Interviewer: The target is a SUKH-4 family immunity protein from Actinomycetes: MNSYSLVLGSGAVWMVRGYDDGGGEQGYELVNSSVLGLQRVLAVWEEFVRSGWSDEDDGYEEYVEGVVGRARDGDPEAFGDEEAWWARHFEEVELGVLVPEGA

The starting minibinder is: QPSAEEILRLAEALARRLAGGSRGRMRVRVTYNAAEEEEEEEEEAPNEEDTLTITVETENPEYEIRNMRIVVLVMLAFLAQ

The two are predicted to dock like this:
């Protein structure tokens, strides 16, 4: 179960852990600085997933560096901390870890 | 301006269509949270403003990022009014 909160004044999108838990402290981590930023970064992620690149291909590292750069350009605040949600997901891409394809 | 009820109906309809395949059992809840009025809790960050919270439950955790497409659509519909 994942809860996502749009903060209406600032436009930021947060992931909230334990939202309906009732018993624990809620945890928050920033996902995107805006809904448009979320849309931009998600589009880059989906483009990569569909690209067919393998970490065994020549130039994979350069391609992935470009992908991460485009994602960061889409929402720089989302990548301001290397422990941030998107930063961790794109780090797995940079390391060549397989990411499940959407169905 | 669309009402919260209309946005909730749209979100549920979108979730049902996206989850209607045999692989995509999911539930979506949309909650409007009014800002809290507590002043004693200094630096309690994001709940100082009204929020729209979208909760997604799915039986297939491999859909986590795909589920964000639903979240984006609901948020955009709410903001577009």
């Amino acid at each position: 179960m994942n809860s996502y909160s749009l903060v209406l004044g600032s436009g930021a999108v947060w992931m909230v852990r334990g939202y309906d838990d009732g018993g624990g402290e809620q945890g928050y981590e920033l996902v995107n600085s805006s809904v448009l930023g979320l849309q931009r970064v998600l589009a880059v992620w989906e483009e990569f997933v569909r690209s067919g690149w393998s970490d065994e291909d020549d130039g994979y590292e350069e391609y992935v560096e470009g992908v991460v750069g485009r994602a960061r350009d889409g929402d720089p605040e989302a990548f301001g901390d290397e422990e941030a949600w998107w930063a961790r997901h794109f780090e797995e891409v940079e390391l060549g870890v397989l990411v499940p394809e959407g169905a | 301006q669309p009402s919260a009820e209309e946005i909730l109906r749209l979100a549920e309809a979108l979730a049902r269509r996206l989850a209607g395949g045999s692989r995509g059992r999911m539930r979506v809840r949309v909650t409007y949270n009014a800002a809290e009025e507590e002043e004693e809790e200094e630096e309690e960050a994001p709940n100082e403003e009204d929020t729209l919270t979208i909760t997604v439950e799915t039986e297939n955790p491999e859909y986590e990022i795909r589920n964000m497409r639903i979240v984006v659509l609901v948020m955009l519909a709410f903001l577009a009014q």

All structures and binding effects here come from computation, not experiment.

What happens with Thr53→Leu/Val71→Gln in the binder? Thr53, on its second strand, hydrogen-bonds to target Ser5 and touches Tyr19, while Val71, on its second helix, rests on target Tyr4.

Designer: The mutant scores level with the start, which remains the incumbent. Leu53 touches target Ser3, Ser5 and Tyr19, Gln71 has no stable partner, and the binder shifts. Gains and losses may cancel.

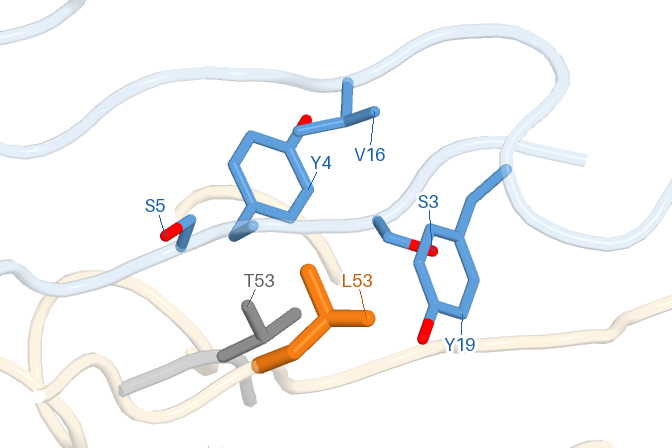
Thr53→Leu, with the old side chain gray, the new one orange, and target residues including Ser3, Ser5 and Tyr19 blue. Here and below, any dashes link polar atoms that lie close in one sampled model; a bond that most other predictions lack is treated as absent in the text.

Interviewer: And Asn33→Lys/Glu49→Leu? Asn33, on the first strand, hydrogen-bonds to target Tyr19. Loop residue Glu49 touches target Val7 and Gly9 and hydrogen-bonds to the backbone of Gly9 and Ser10.

Designer: The pair is predicted to be harmless, but isn't kept. Those hydrogen bonds vanish while Leu49 retains the packing, suggesting they contribute little.

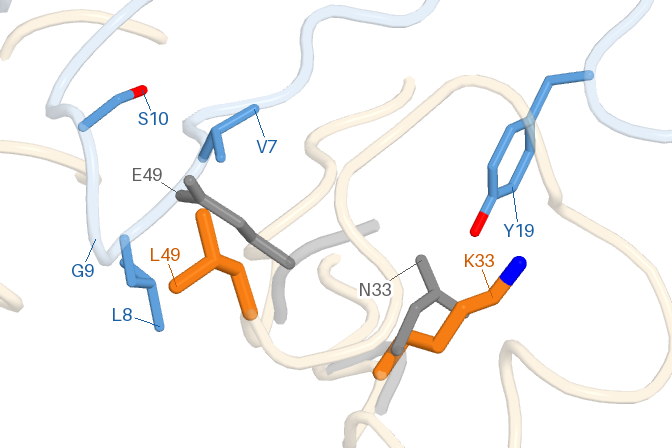
Asn33→Lys/Glu49→Leu near target Val7, Gly9, Ser10 and Tyr19.

Interviewer: What about Glu57→Arg/Leu76→Pro? Strand residue Glu57 lies against target Met1, and helix residue Leu76 against target Val35.

Designer: Predicted binding is weaker. Arg57 still reaches Met1, but Pro76 loses Val35, and binder Met75 leaves target Tyr4 and Val13. Proline probably distorts the helix, though the charge reversal could also matter.

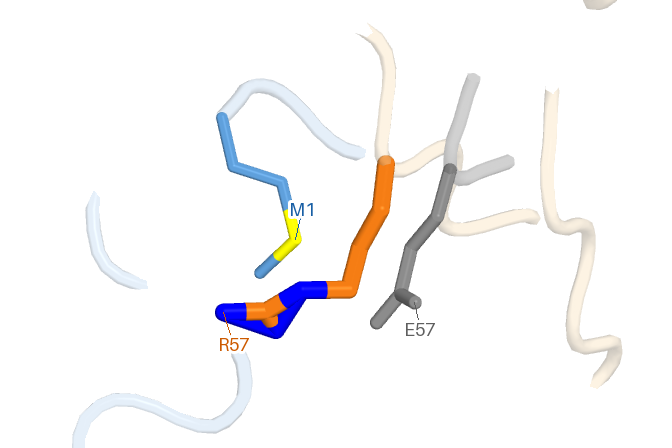
Glu57→Arg beside target Met1.

Interviewer: Take Arg29→Gln/Glu62→Asp. Arg29, on the first strand, forms a salt bridge with target Asp20, and loop residue Glu62 grazes target Pro100.

Designer: It scores about the same, so the incumbent stays. Neither new residue holds a contact, so the salt bridge looks dispensable.

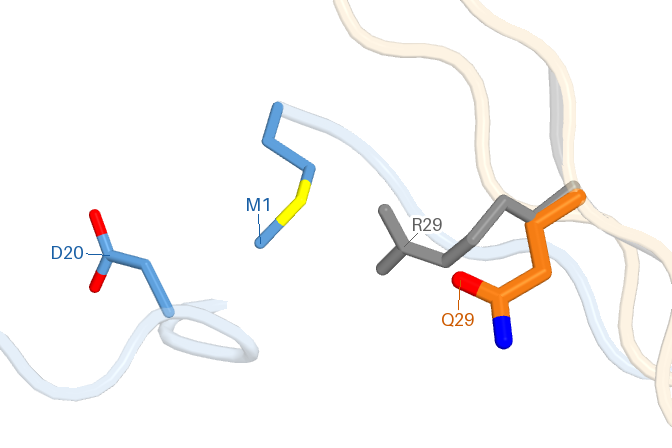
Arg29→Gln with target Met1 and Asp20.

Interviewer: How does Pro46→Phe/Leu52→Glu fare? Loop residue Pro46 sits on target Tyr28, and Leu52, in the second strand, pairs its backbone with target Leu6.

Designer: It scores far below the incumbent, with no reliable placement on the target. A charge replacing leucine may unsettle the pairing strand, or phenylalanine may disrupt the loop, but there are no contacts to judge by.

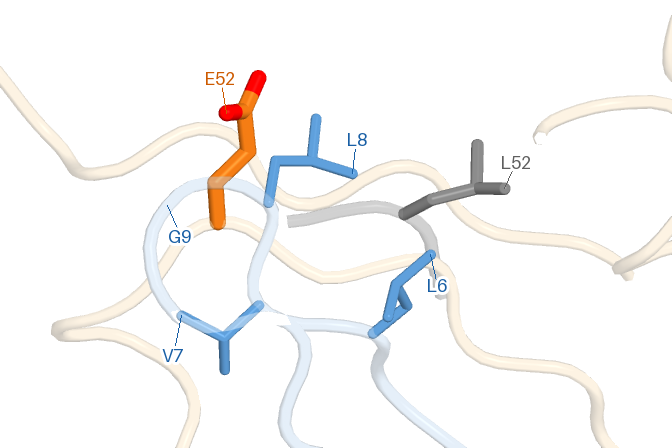
Leu52→Glu, overlaid on the earlier design's pose, near target Leu6, Val7 and Leu8.

Interviewer: And Val56→His/Phe78→Leu? Val56 pairs its backbone with target Asn2, and helix residue Phe78 covers target Leu8.

Designer: This is expected to reduce affinity. His56 keeps the pairing and reaches target Tyr4, but Leu78 lets go of Leu8. The smaller side chain may fall short, though histidine could share the blame.

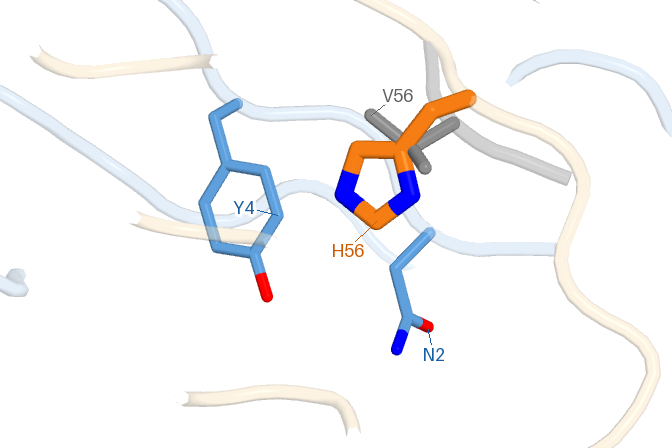
Val56→His beside target Asn2 and Tyr4.

Interviewer: What about Val56→Ile/Met75→Phe? Val56 has that same backbone pairing, and helix residue Met75 nestles among target Tyr4, Leu6, Val13 and Val35.

Designer: Predicted binding is stronger, and this mutant becomes the incumbent. Ile56 preserves the pairing, Phe75 meets target Ser5, Leu6, Val13 and Val35, and binder Ile54 gains packing against target Tyr4. A rigid ring plausibly fills this hydrophobic patch better, and isoleucine suits a strand, but their contributions aren't separated.

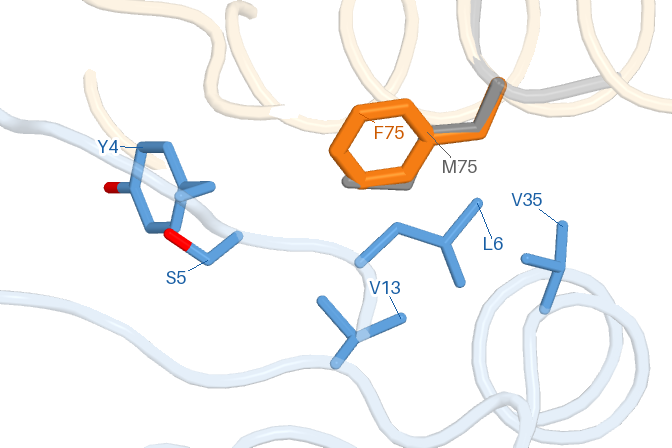
Met75→Phe among target Tyr4, Ser5, Leu6, Val13 and Val35.

Interviewer: Consider Ile65→Met/Met68→Leu, both in the helix. Ile65 touches target Trp45, Trp85, Trp86 and His89, and Met68 touches target Tyr4, Leu38, Leu42 and Trp85.

Designer: Predicted binding is essentially unchanged, and neither is adopted. Both keep their partners, with Leu68 adding target Trp86. This aromatic-rich surface seems to accept similarly sized hydrophobic residues.

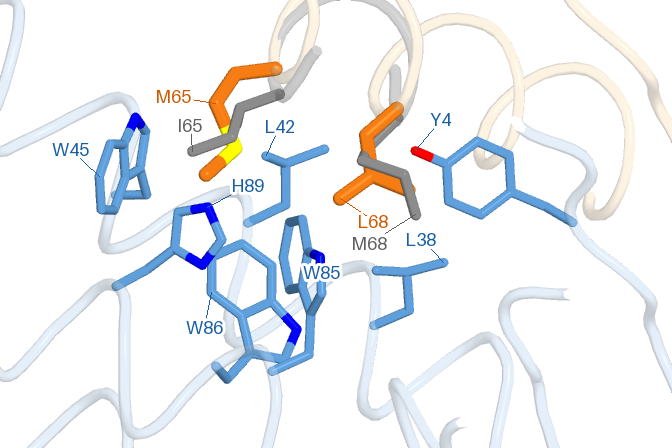
Ile65→Met/Met68→Leu with target Leu38, Trp45, Trp85, Trp86 and His89.

Interviewer: And Glu57→Lys/Glu62→Asp/Leu79→Val? Glu57 touches target Met1, Glu62 has no regular partner, and helix residue Leu79 spans target Leu6 and Val35.

Designer: Together they are predicted to be harmful. Lys57 keeps Met1 and Asp62 stays free, but Val79 reaches only Val35, and binder Phe78 loses target Leu8. Valine may be too short, although position 57 again reverses charge.

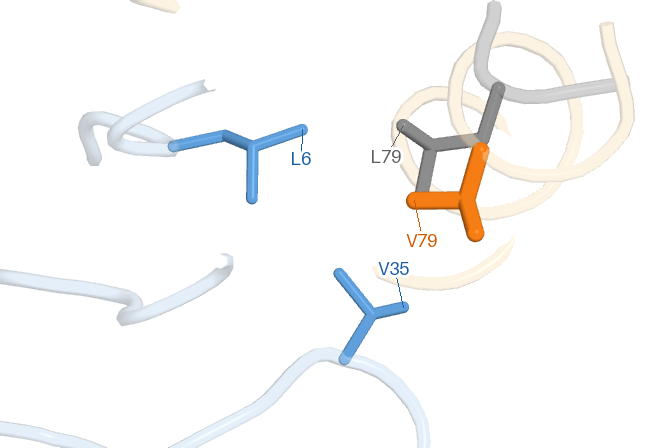
Leu79→Val near target Leu6 and Val35.

Interviewer: What of Asn33→His/Glu62→Lys? Asn33 hydrogen-bonds to target Tyr19, while Glu62 is unengaged.

Designer: It roughly ties with the incumbent, which stays. His33 keeps the bond and also leans on Tyr19, Lys62 remains free, and binder Arg66 gains a salt bridge to target Glu101. These extra contacts bring no evident benefit.

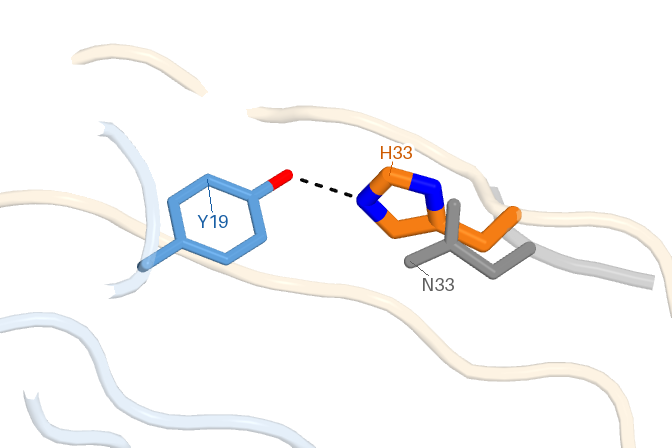
Asn33→His beside target Tyr19.

Interviewer: How about Leu73→Glu/Phe78→Tyr, in the helix? Leu73 has no lasting contact with the target, and Phe78 rests on target Leu8.

Designer: This is expected to enhance affinity, and both changes carry forward. Tyr78 keeps Leu8, Glu73 stays off the target, and binder Arg69 gains a hydrogen bond to target Gln39. More polar side chains may suit exposed parts of the helix, but the contacts don't settle the cause.

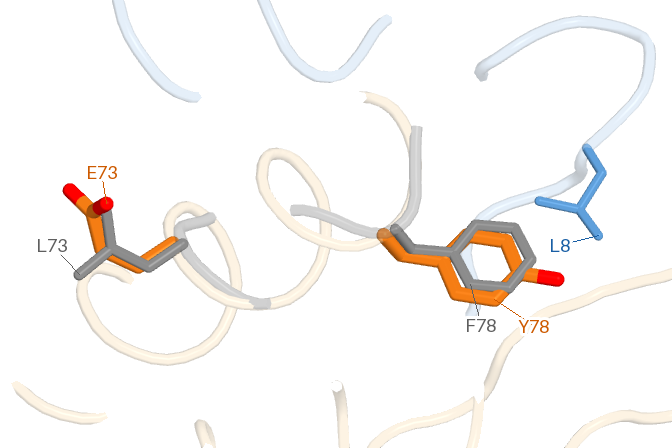
Leu73→Glu/Phe78→Tyr with target Leu8.

Interviewer: And Glu57→Pro/Glu64→Asp? Glu57 lies against target Met1, and helix residue Glu64 now hydrogen-bonds to target His89.

Designer: The mutant scores below the incumbent. Pro57 still touches Met1, but neighbouring Ile56 loses its backbone bond to target Asn2, and Asp64 only brushes target Tyr4 and Trp85. Proline likely frays the strand, and aspartate may lack the reach.

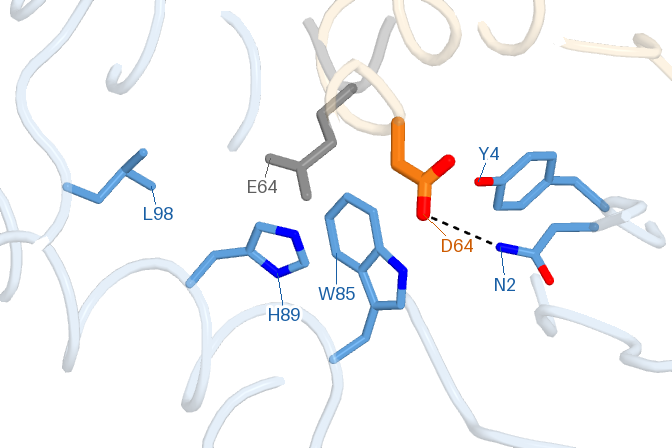
Glu64→Asp near target Tyr4, Trp85 and His89.

Interviewer: Take Ile54→Ser/Phe75→Val. Strand residue Ile54 both pairs with and packs against target Tyr4, while Phe75 contacts target Ser5, Leu6, Val13 and Val35.

Designer: Predicted binding is far weaker, and no trustworthy bound arrangement emerges. Shrinking both side chains probably hollows out the interface's hydrophobic centre.

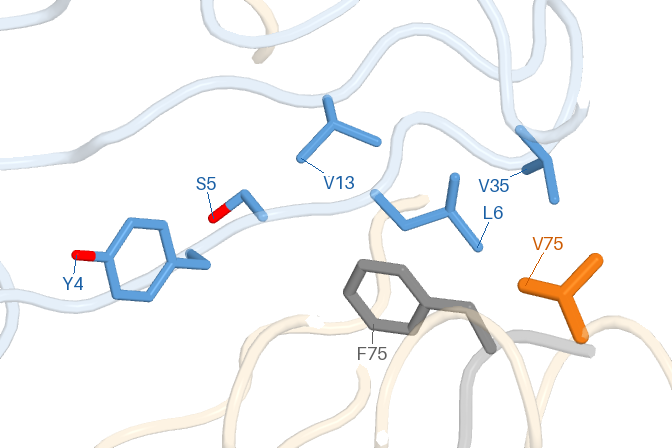
Phe75→Val with target Tyr4, Leu6, Val13 and Val35.

Interviewer: What about Tyr32→Lys/Phe75→Leu? Tyr32, on the first strand, touches target Leu8, and Phe75 occupies that same patch.

Designer: The pair is predicted to be harmful. Leu75 retains only target Leu6 and Val35, Lys32 scarcely reaches Leu8, and binder Tyr78 loses it. Either missing ring could account for the drop.

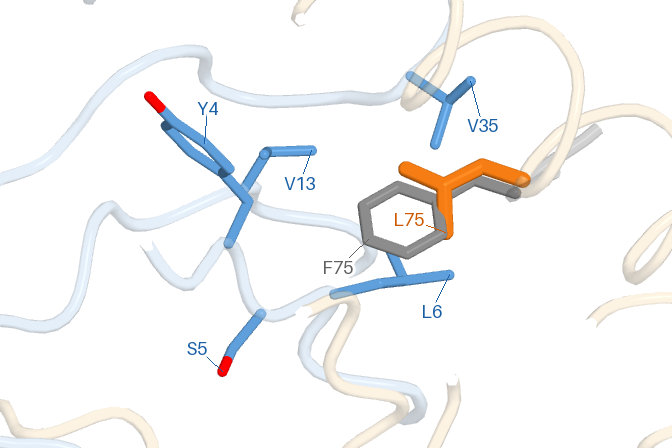
Phe75→Leu with target Tyr4, Leu6, Val13 and Val35.

Interviewer: And Ile54→Thr/Arg69→Phe? Ile54 engages target Tyr4. Helix residue Arg69 hydrogen-bonds to target Gln39, touches Leu42 and forms a salt bridge with Glu46.

Designer: It is expected to reduce affinity. Thr54 keeps the backbone bond but loses the packing, and Phe69 rests on Leu42 and Glu46 without the polar bonds. Either loss might be responsible.

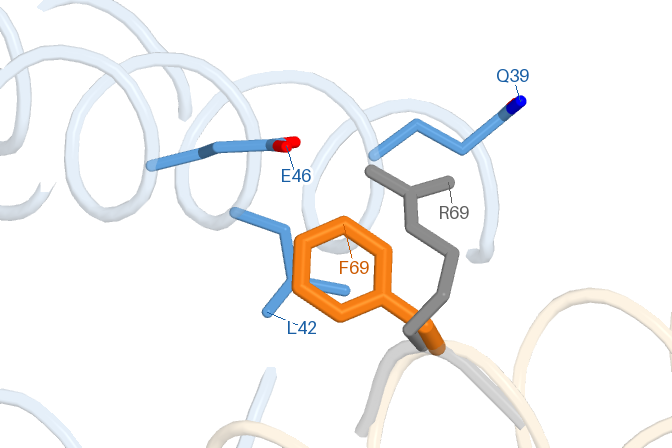
Arg69→Phe near target Gln39, Leu42 and Glu46.

Interviewer: How does Glu49→Tyr/Tyr63→Lys/Arg69→Phe fare? Glu49 contacts target Val7, Gly9 and Ser10, loop residue Tyr63 has no firm partner, and Arg69 meets target Gln39, Leu42 and Glu46.

Designer: It scores above the incumbent and replaces it. Tyr49 lies on target Val7, Lys63 forms a salt bridge with target Glu101, and Phe69 and binder Val72 touch target Leu42. The new charge pair and packing may both help, though no change is isolated. Since Phe69 is tolerated here, Thr54 looks the likelier problem in the previous mutant.

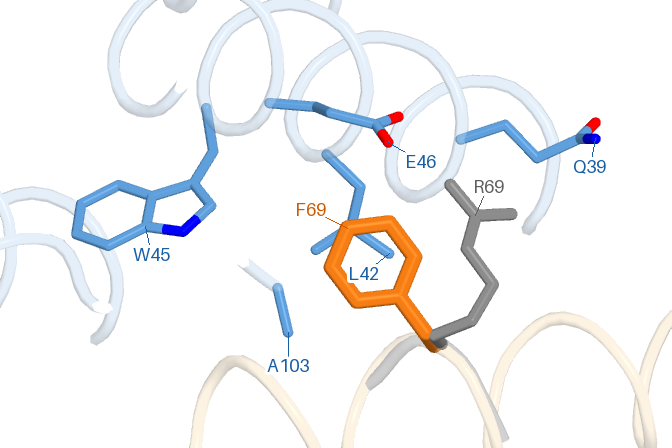
Arg69→Phe with target Gln39, Leu42, Trp45 and Glu46.

Interviewer: And Pro46→Phe/Glu62→Phe/Met68→Leu? Pro46 now touches target Trp14 and Tyr28, Glu62 is free, and Met68 contacts target Tyr4, Leu38, Leu42 and Trp85.

Designer: Predicted binding is much weaker. Phe46 adds target Ser5, Val7 and Val16, Phe62 finds no partner, and Leu68 adds target Trp86, but binder Thr51 loses target Ser5 and Leu6. Leu68 appears in a harmless mutant, whereas both Phe46 mutants score far lower, so I suspect that ring crowds the pairing strand.

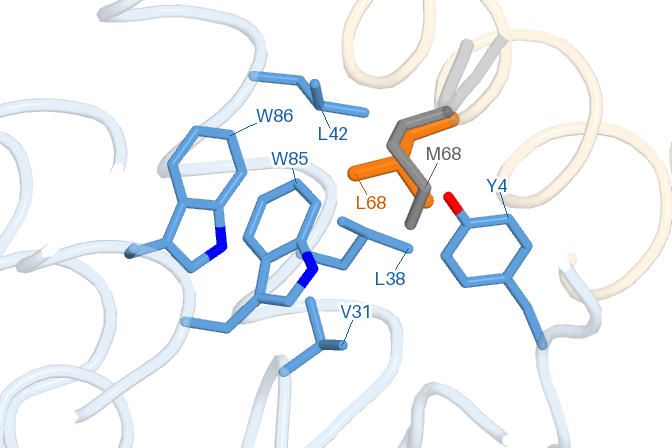
Met68→Leu among target Tyr4, Leu38, Leu42, Trp85 and Trp86.

Interviewer: Which design comes out best overall?

Designer: The one carrying Glu49→Tyr/Val56→Ile/Tyr63→Lys/Arg69→Phe/Leu73→Glu/Met75→Phe/Phe78→Tyr, which scores far above the start and has a confidently predicted interface: QPSAEEILRLAEALARRLAGGSRGRMRVRVTYNAAEEEEEEEEEAPNEYDTLTITIETENPEKEIRNMFIVVEVFLAYLAQ

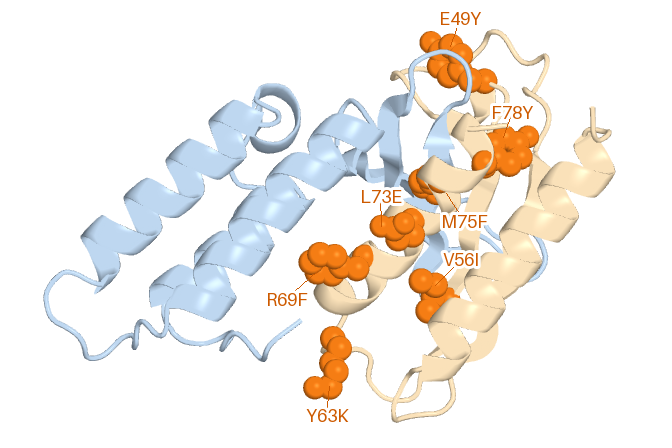
The final complex, with the target pale blue, the binder pale orange and changed side chains as orange spheres.

Interviewer: So what does this target want from a binder?

Designer: The predictions favor a strand and a helix working together. Binder positions 50, 52, 54 and 56 pair their backbones with target Leu8, Leu6, Tyr4 and Asn2, with hydrophobic side chains preferred at 52, 54 and 56. Along the binder's helix, they favor medium-sized hydrophobic residues at 65 and 68 for the target's tryptophan-rich surface, phenylalanine at 75, leucines at 76 and 79, and a ring at 78 that joins Tyr32 over target Leu8. Lysine at 63 may help by facing target Glu101, whereas the polar bonds from binder positions 29, 33, 49 and 69 appear expendable.

Because changes come in groups, individual blame is inferred. Still, the predictions argue against proline in the pairing strand or helix, a charge at 52, phenylalanine at 46, and smaller side chains at 54, 75, 78 or 79.